# Editing an antibody against an archaeal DUF4258 protein

The starting design is an antibody Fv set against a patch of strands and loops on a DUF4258 domain-containing protein from a Candidatus Woesearchaeota archaeon. All structures and binding effects here come from computation, not from the laboratory.

Target: MGDIYFEGKQIVIKVHAIKRARQRNIAFPDHVFTVLKTGKVYRFGKQGIKFISRSKRGSIICVGEDLGQVIIIKTIERGN

Starting design: VH: QVQLVQSGAEVKKPGASVKVSCKASGYTFTEFFYHWVRQAPGQGLEWMGWIYPSSGKTNYTQMFQGRVTMTRDTSISTAYMEVSRLRSDDTAVYYCARPASKKQPGFIMGVWGKGTTVTVSS VL: QSALTQPPSASGSPGQSVTISCTGTSSDVKDLDFASWYQQHPGKAPKLMIYEVSKRPSGVPDRFSGSKSGNTASLTVSGLQAEDEADYYCSSLASSGNNVFGGGTKLTVL

In silico complex, binder last:
Amino acid sequence: MGDIYFEGKQIVIKVHAIKRARQRNIAFPDHVFTVLKTGKVYRFGKQGIKFISRSKRGSIICVGEDLGQVIIIKTIERGN
Amino acid sequence: QVQLVQSGAEVKKPGASVKVSCKASGYTFTEFFYHWVRQAPGQGLEWMGWIYPSSGKTNYTQMFQGRVTMTRDTSISTAYMEVSRLRSDDTAVYYCARPASKKQPGFIMGVWGKGTTVTVSS
Amino acid sequence: QSALTQPPSASGSPGQSVTISCTGTSSDVKDLDFASWYQQHPGKAPKLMIYEVSKRPSGVPDRFSGSKSGNTASLTVSGLQAEDEADYYCSSLASSGNNVFGGGTKLTVL
Repeated sequence: MGDIYFEGKQIVIKVHAIKRARQRNIAFPDHVFTVLKTGKVYRFGKQGIKFISRSKRGSIICVGEDLGQVIIIKTIERGN
Repeated sequence: QVQLVQSGAEVKKPGASVKVSCKASGYTFTEFFYHWVRQAPGQGLEWMGWIYPSSGKTNYTQMFQGRVTMTRDTSISTAYMEVSRLRSDDTAVYYCARPASKKQPGFIMGVWGKGTTVTVSS
Repeated sequence: QSALTQPPSASGSPGQSVTISCTGTSSDVKDLDFASWYQQHPGKAPKLMIYEVSKRPSGVPDRFSGSKSGNTASLTVSGLQAEDEADYYCSSLASSGNNVFGGGTKLTVL
């Protein structure tokens, strides 16, 4: 997945994260890409990063790490 | 097609420094991460670090921290790698590399220079 | 010792298939979703053959294929030809964000 950038860095989504999105009925790629392009960004810990889209029906959270030259999304979760 | 043109061979004494250049063709120089990889005679490939020309940001392996400096000059589409306090075991071919296109992630080395031989001898 | 382990050599006869393995040997490189493979002929720069496990760059013959299972990535060269005789390096992205190369495999075509 080389089509999404944040702060000049490619976002690469791990296969496990895609599997989790499908298990949680989160549309992949379309909804996940929307969260990554337009979601609110939170940084945490040493290199952690989250992209969050919130709605009245709950939230979708893409969680990953910013490694300097690439951002890797490790999991995709549905919140309340 | 993108070419990465590297500077010519260098012969240096221990304790000196060497600066290798890597000139990219075209207008896309600042859009890619540039990697430096070396290979000692008869040995495998060793990744040294990257520079992102748009920002000038760098990342080096721990082994090269304090001895390696990666820079760029965006006006001439050229990346540079300098090794200081040279030792005989720094004798190697030094390559620059980058992704071949935006479809390849920034850590992928899809285009390589031909290499610059650096010989460090007394 | 590299964090990616490859056999030092491999061989096959023309027309046959050969598989070269690349195994992560530390917690830093135990997920090979980002494995890539480079071919290097003597005196030449490396050439990217496979990236992101199984993707082939433009111009690489489809007889080169990649896969992974668990903590091992594999490069398979089918329909082996004399020009495939070269060194092959796997590479992956460590958890630190650094690139890591395997030690290399010399492929001999018998």

HC and LC mark the antibody's heavy and light chains, each numbered sequentially; residues without a chain label belong to the target.

The backbone of the third HC loop hydrogen-bonds to Tyr5 and Gln10, while HC Phe33 and HC Trp50 rest against Gln69. LC Phe34 lies over Val12, Lys14 and Ile72, and LC Asp31 forms a salt bridge with Lys14. Each trial is compared with the template, the best design so far.

## Trial 1: HC Pro105 to Asn

Problem: HC Pro105 packs against Val12. Does changing it to Asn favour binding or disfavour it?

Solution: Neither, the prediction suggests, so the template stays. Asn lies against Gln10 and bonds to it through its backbone, perhaps offsetting the lost Val12 contact.

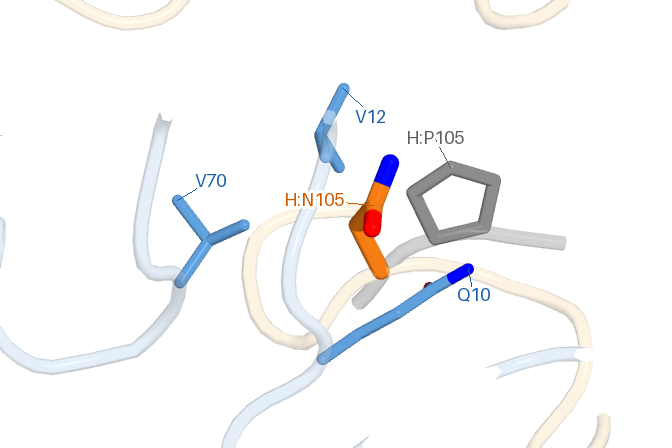
HC Pro105 to Asn near Gln10, Val12 and Val70, with the old side chain gray, the new one orange and target residues blue. In every panel, a dashed line is a polar contact in that particular model; the discussion ignores those that don't recur across predictions.

## Trial 2: LC Asp33 to Trp, LC Gly97 to Asn

Problem: LC Asp33 grazes Lys14 and Val15, and the LC Gly97 backbone bonds to Gln69. Is complex formation favoured or disfavoured by Trp and Asn, respectively?

Solution: Disfavoured in the model, and both are dropped. No reliable pose emerges, and either edit could be responsible.

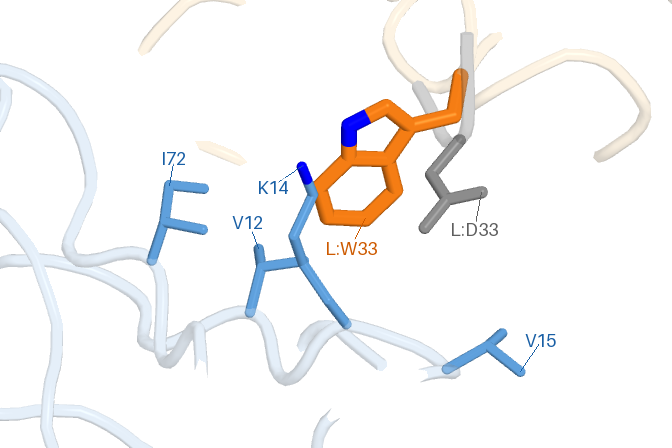
LC Asp33 to Trp, with Val12, Lys14, Val15 and Ile72.

## Trial 3: HC Phe33 to Lys, LC Ser95 to Met

Problem: HC Phe33 rests on Gln69, while LC Ser95 brushes Gln47 and Leu67. Characterise the binding outcome of replacing them with Lys and Met.

Solution: Impaired predicted binding; neither is kept. The placement is uncertain, so contacts cannot explain the loss.

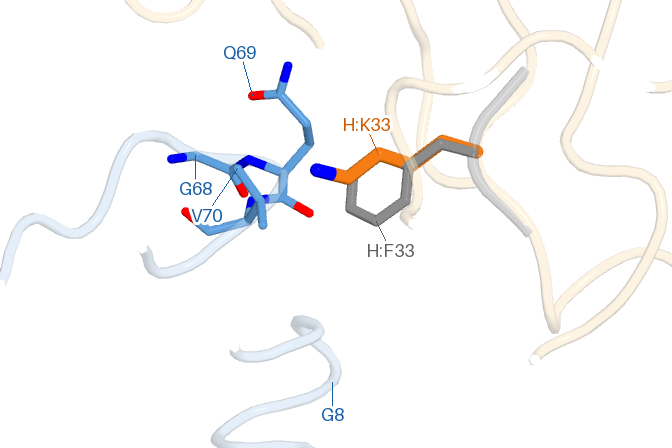
HC Phe33 to Lys, overlaid on the earlier design's pose, with Gly8, Gly68, Gln69 and Val70.

## Trial 4: HC Tyr52 to Asp, LC Asn99 to Asp

Problem: HC Tyr52 just reaches Gly8, and LC Asn99 just reaches Gln69. Does Asp at both favour binding or disfavour it?

Solution: Neither, as modelled, and the template stands. HC Asp52 finds no lasting partner, LC Asp99 still skims Gln69, and LC Leu93 gains contact with Ile72. Such marginal residues probably had little to lose.

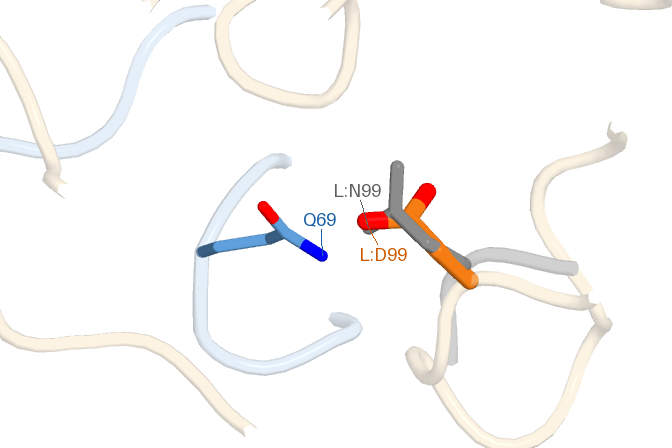
LC Asn99 to Asp beside Gln69.

## Trial 5: LC Asp33 to Tyr

Problem: LC Asp33 sits at the fringe of Lys14 and Val15. Is complex formation favoured or disfavoured by Tyr?

Solution: Neither; predicted formation is essentially unaffected, and Asp stays. The ring leans on Lys14, but that contact appears to add little.

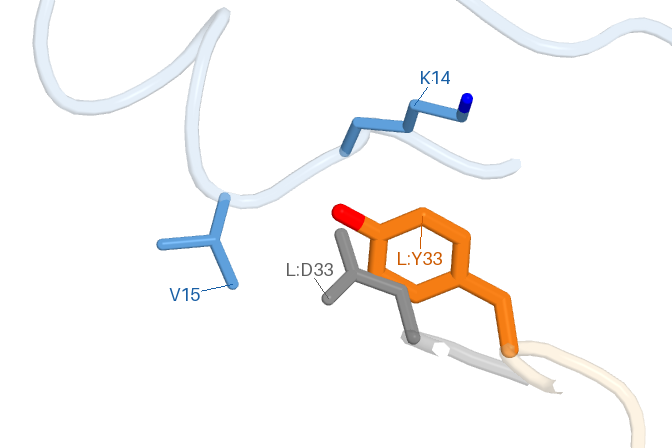
LC Asp33 to Tyr near Lys14 and Val15.

## Trial 6: LC Phe34 to Arg

Problem: LC Phe34 covers Val12, Lys14 and Ile72. Characterise the binding outcome of Arg here.

Solution: Impaired binding is predicted, with no dependable pose, and Phe stays. A positive charge plausibly suits neither the greasy Val12 and Ile72 nor the positive Lys14.

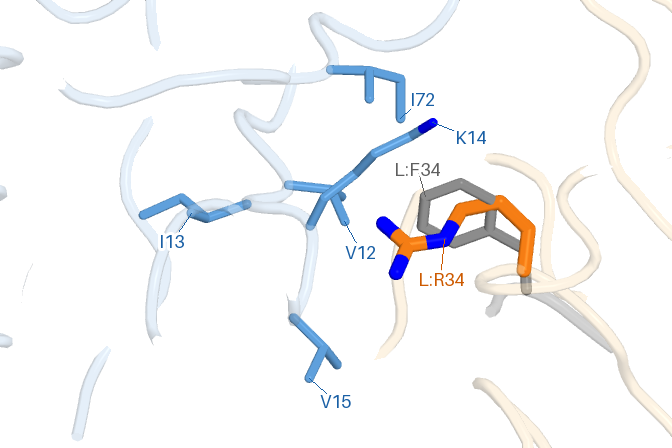
LC Phe34 to Arg among Val12, Ile13, Lys14, Val15 and Ile72.

## Trial 7: HC Trp50 to Phe

Problem: HC Trp50 lies against Gly68 and Gln69 and hydrogen-bonds to the latter. Does Phe favour binding or disfavour it?

Solution: Neither, by prediction, so Trp remains. Phe keeps the packing, and LC Asn99 now bonds to Gln69, possibly replacing the lost bond. LC Lys30 pairs with Glu65 but also nears the like-charged Lys74.

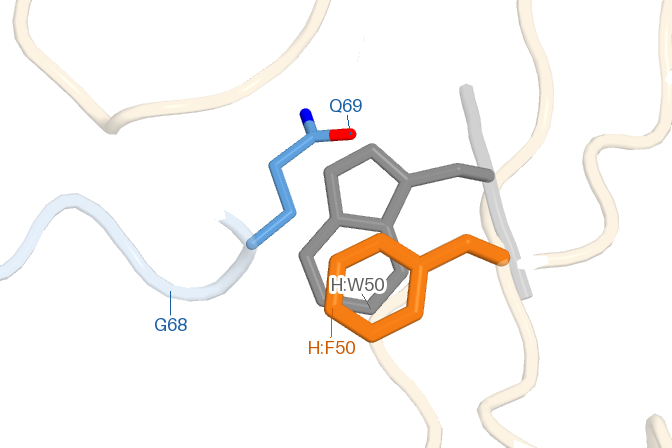
HC Trp50 to Phe beside Gly68 and Gln69.

## Trial 8: HC Phe33 to Thr

Problem: The HC Phe33 ring presses on Gln69. Is complex formation favoured or disfavoured by Thr?

Solution: Neither; computed binding hardly moves, and the template holds. Thr only brushes Gln69, and HC Trp50 loses its bond there. The contacts do not explain why this costs so little.

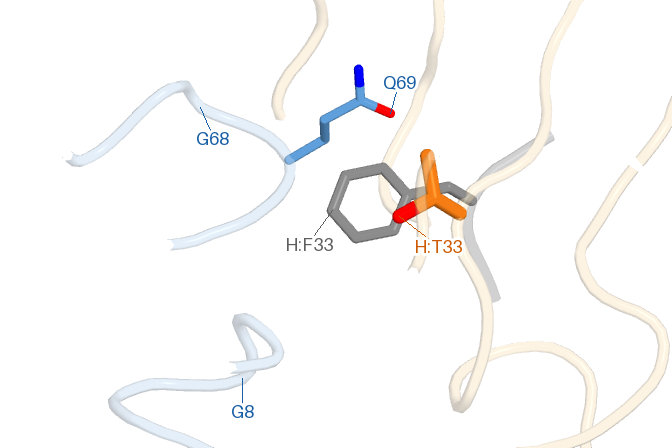
HC Phe33 to Thr, with Gly8, Gly68 and Gln69.

## Trial 9: LC Phe34 to Trp

Problem: LC Phe34 spans Val12, Lys14 and Ile72. Characterise the binding outcome of Trp here.

Solution: Roughly unchanged predicted binding, and Phe is retained. Another uncharged ring may suit this patch better than Arg, though the pose is too uncertain to show how.

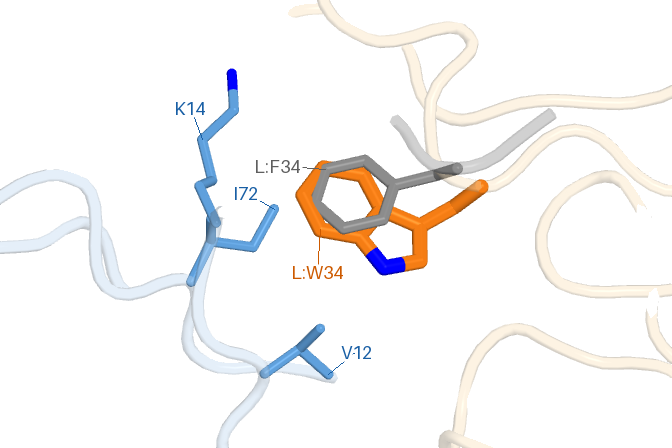
LC Phe34 to Trp near Val12, Lys14 and Ile72.

## Trial 10: HC Tyr52 to Lys

Problem: HC Tyr52 makes glancing contact with Gly8. Does Lys favour binding or disfavour it?

Solution: Neither, it seems from the model, so Tyr stays. Lys hydrogen-bonds to the Glu7 backbone, but at the interface's edge, water probably competes for such a bond.

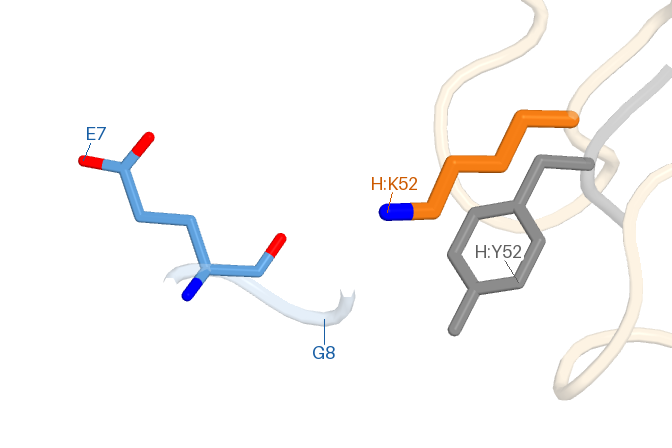
HC Tyr52 to Lys beside Glu7 and Gly8.

## Trial 11: LC Asp31 to Pro, LC Gly97 to Arg

Problem: LC Asp31 pairs with Lys14, and LC Gly97 bonds to Gln69 through its backbone. Is complex formation favoured or disfavoured by Pro and Arg, respectively?

Solution: Disfavoured in the prediction, with no trustworthy pose; both are discarded. Pro cannot make the salt bridge and Arg may crowd the glycine's site, but their effects cannot be separated.

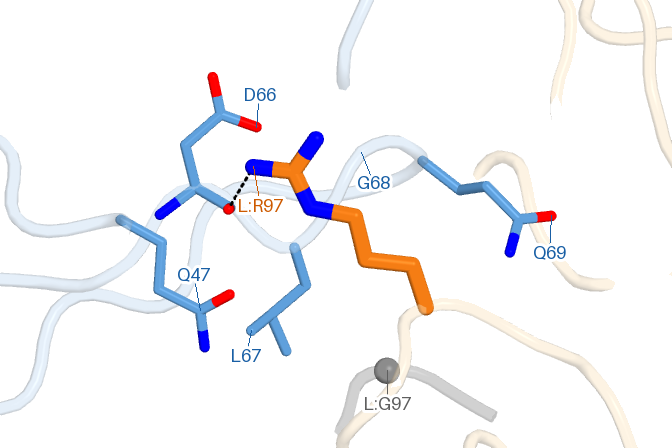
LC Gly97 to Arg, with Gln47, Asp66, Leu67, Gly68 and Gln69.

## Trial 12: HC Gly106 to Asn, LC Ser96 to Thr

Problem: The HC Gly106 backbone bonds to Gln10, while LC Ser96 has no regular partner. Characterise the binding outcome of replacing them with Asn and Thr.

Solution: Improved predicted binding, and both enter the template. HC Asn106 keeps the Gln10 bond, nestles against Gln10 and Gln69, and bonds to the Gln69 backbone. LC Thr96 grazes Leu67.

LC Asn99 gains a bond to Gln69 as HC Trp50 loses its own, and HC Pro105 slips off Val12. An amide suits these polar neighbours, but neither edit is tested alone, so the credit stays with the pair.

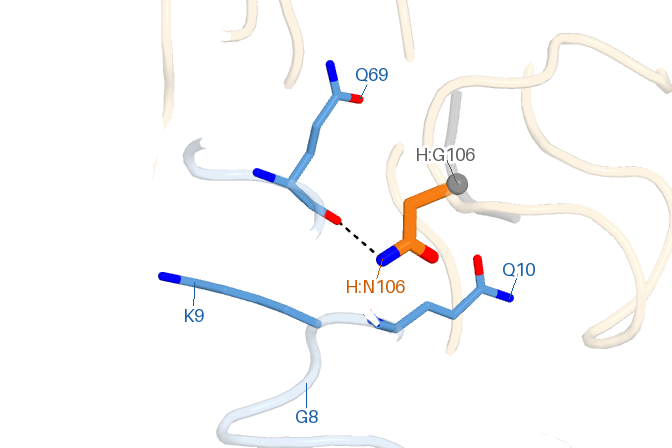
HC Gly106 to Asn among Gly8, Lys9, Gln10 and Gln69.

## Trial 13: HC Phe33 to Arg

Problem: HC Phe33 still rests on Gln69 in the new template. Does Arg favour binding or disfavour it?

Solution: Disfavours it, as computed, so Phe stays. Arg lies against Gln69 and bonds to the Gly8 backbone, and HC Pro105 regains Val12. However, HC Trp50 loses its packing on Gly68 and HC Asn106 its packing on Gln69, suggesting that Arg unsettles its neighbours.

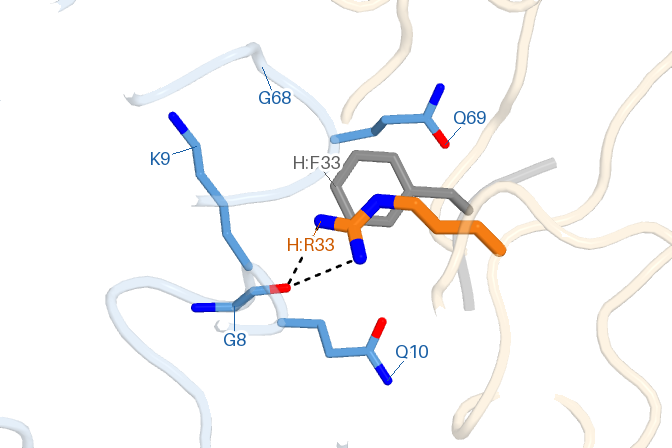
HC Phe33 to Arg, with Gly8, Lys9, Gln10, Gly68 and Gln69.

## Trial 14: LC Asp33 to Met

Problem: In this template, LC Asp33 packs against Lys14 and forms a salt bridge with it. Is complex formation favoured or disfavoured by Met?

Solution: Favoured in the model, and Met joins the template. It keeps the packing without the salt bridge, while LC Lys30 nears the like-charged Lys74. A flexible, nonpolar chain may fit lysine's hydrocarbon stem better than Asp or the rigid rings tried on the earlier template.

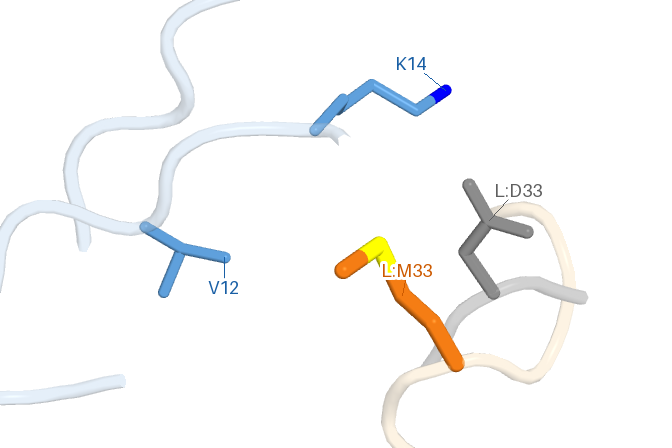
LC Asp33 to Met near Val12 and Lys14.

## Trial 15: HC Phe33 to Ser

Problem: HC Phe33 leans on Gln69. Characterise the binding outcome of Ser here.

Solution: Severely impaired predicted binding, with no settled pose; Phe is kept. Ser may leave a gap beside Gln69. The slightly larger Thr was tolerated on the starting design, though, so the surrounding residues may matter too.

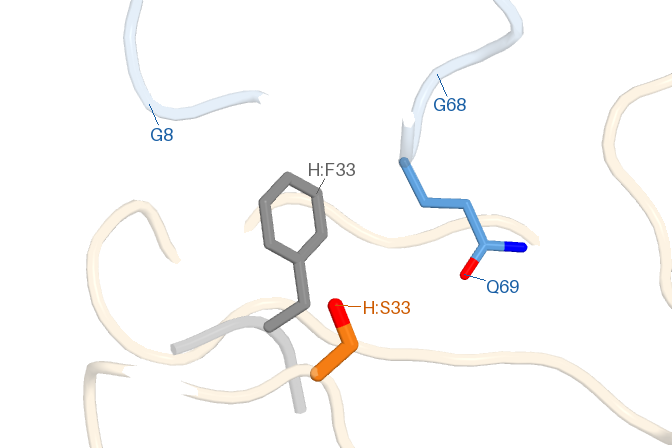
HC Phe33 to Ser, with Gly8, Gly68 and Gln69.

## Trial 16: HC Phe33 to Leu, HC Pro105 to Ile

Problem: HC Phe33 packs against Gln69, and HC Pro105 now only skims Gln10. Do Leu and Ile, respectively, favour binding or disfavour it?

Solution: They strongly disfavour it in the prediction and are dropped. Without a credible pose or separate tests, neither can be singled out.

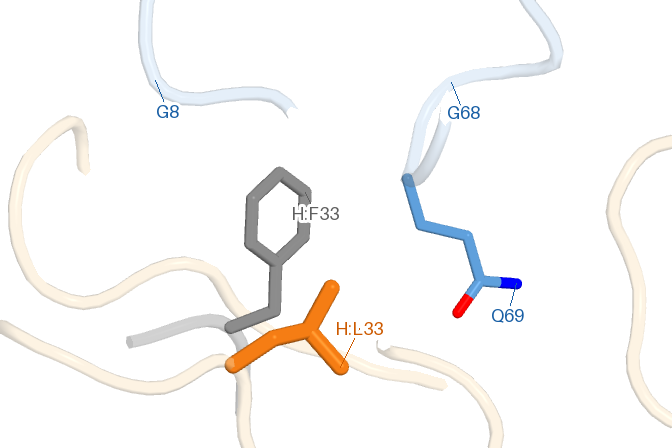
HC Phe33 to Leu, with Gly8, Gly68 and Gln69.

## Trial 17: HC Trp50 to His, HC Lys102 to His

Problem: HC Trp50 covers Gly68 and Gln69, while HC Lys102 lies along Tyr5 and bonds to it through its backbone. Is complex formation favoured or disfavoured by His at both?

Solution: Heavily disfavoured, as modelled, leaving the template unchanged. HC His50 packs against and bonds to Gln69 but loses Gly68, and HC His102 merely brushes Asp3 and Tyr5. Thinner contact at either site could explain the drop.

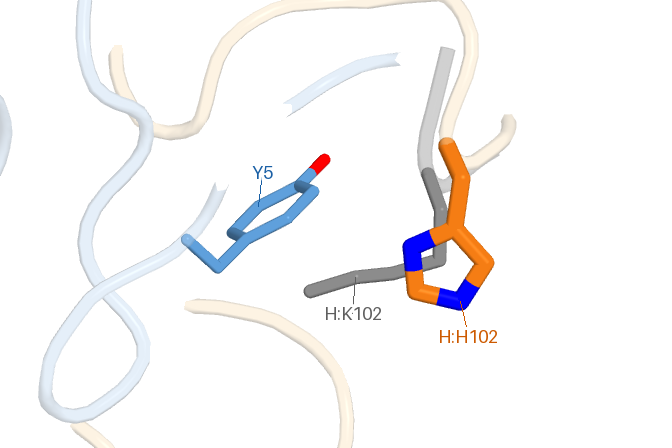
HC Lys102 to His beside Tyr5.

## Trial 18: HC Pro105 to Met

Problem: HC Pro105 has only slight contact with Gln10. Characterise the binding outcome of Met here.

Solution: Greatly improved predicted binding, and Met is kept. It packs against both Gln10 and Val12. Its long, unbranched chain probably spans a surface that Pro and Asn each covered only partly.

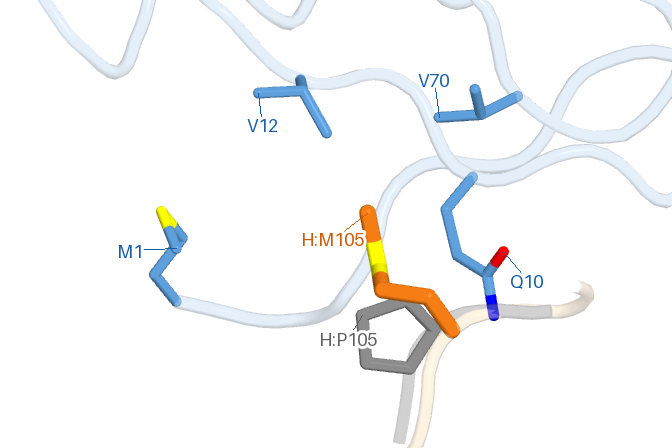
HC Pro105 to Met, with Met1, Gln10, Val12 and Val70.

## The final design

The best design carries HC Pro105 to Met, HC Gly106 to Asn, LC Asp33 to Met and LC Ser96 to Thr. It is predicted to bind far better than the start, and its interface is modelled with confidence.

Final design: VH: QVQLVQSGAEVKKPGASVKVSCKASGYTFTEFFYHWVRQAPGQGLEWMGWIYPSSGKTNYTQMFQGRVTMTRDTSISTAYMEVSRLRSDDTAVYYCARPASKKQMNFIMGVWGKGTTVTVSS VL: QSALTQPPSASGSPGQSVTISCTGTSSDVKDLMFASWYQQHPGKAPKLMIYEVSKRPSGVPDRFSGSKSGNTASLTVSGLQAEDEADYYCSSLASTGNNVFGGGTKLTVL

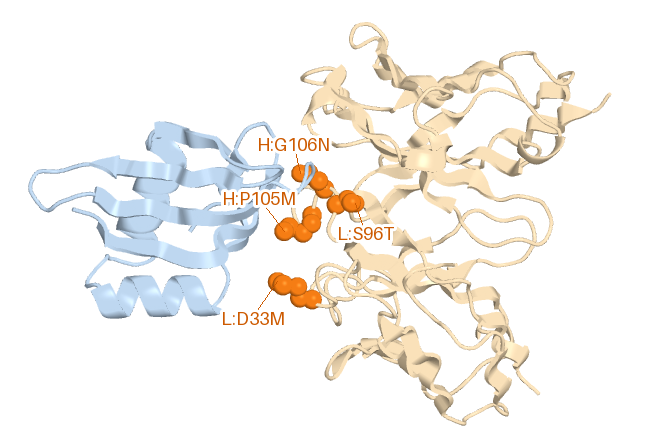
The final complex, with the target pale blue, the binder pale orange and side chains changed from the start as orange spheres.

## What this target wants

The predictions favour a close fit around Gln69, with aromatic rings at HC 33, HC 50 and HC 107, and hydrogen bonds from HC His35, LC Asn99 and the LC Gly97 backbone. HC Asn106, introduced together with LC Thr96, links Gln69 to Gly8 and Gln10.

They also favour flexible, nonpolar Met at HC 105, across Gln10 and Val12, and at LC 33, although the latter is not among the final model's firm contacts. An uncharged ring at LC 34 suits Ile72, LC Asp31 complements Lys14, and HC Lys102 packs on Tyr5. HC 52 tolerates varied side chains.

The predictions argue against Arg at LC 34 and Arg or Ser at HC 33. Replacing LC Gly97, or putting His at HC 50 and HC 102, also looks risky, though that evidence comes only from paired edits.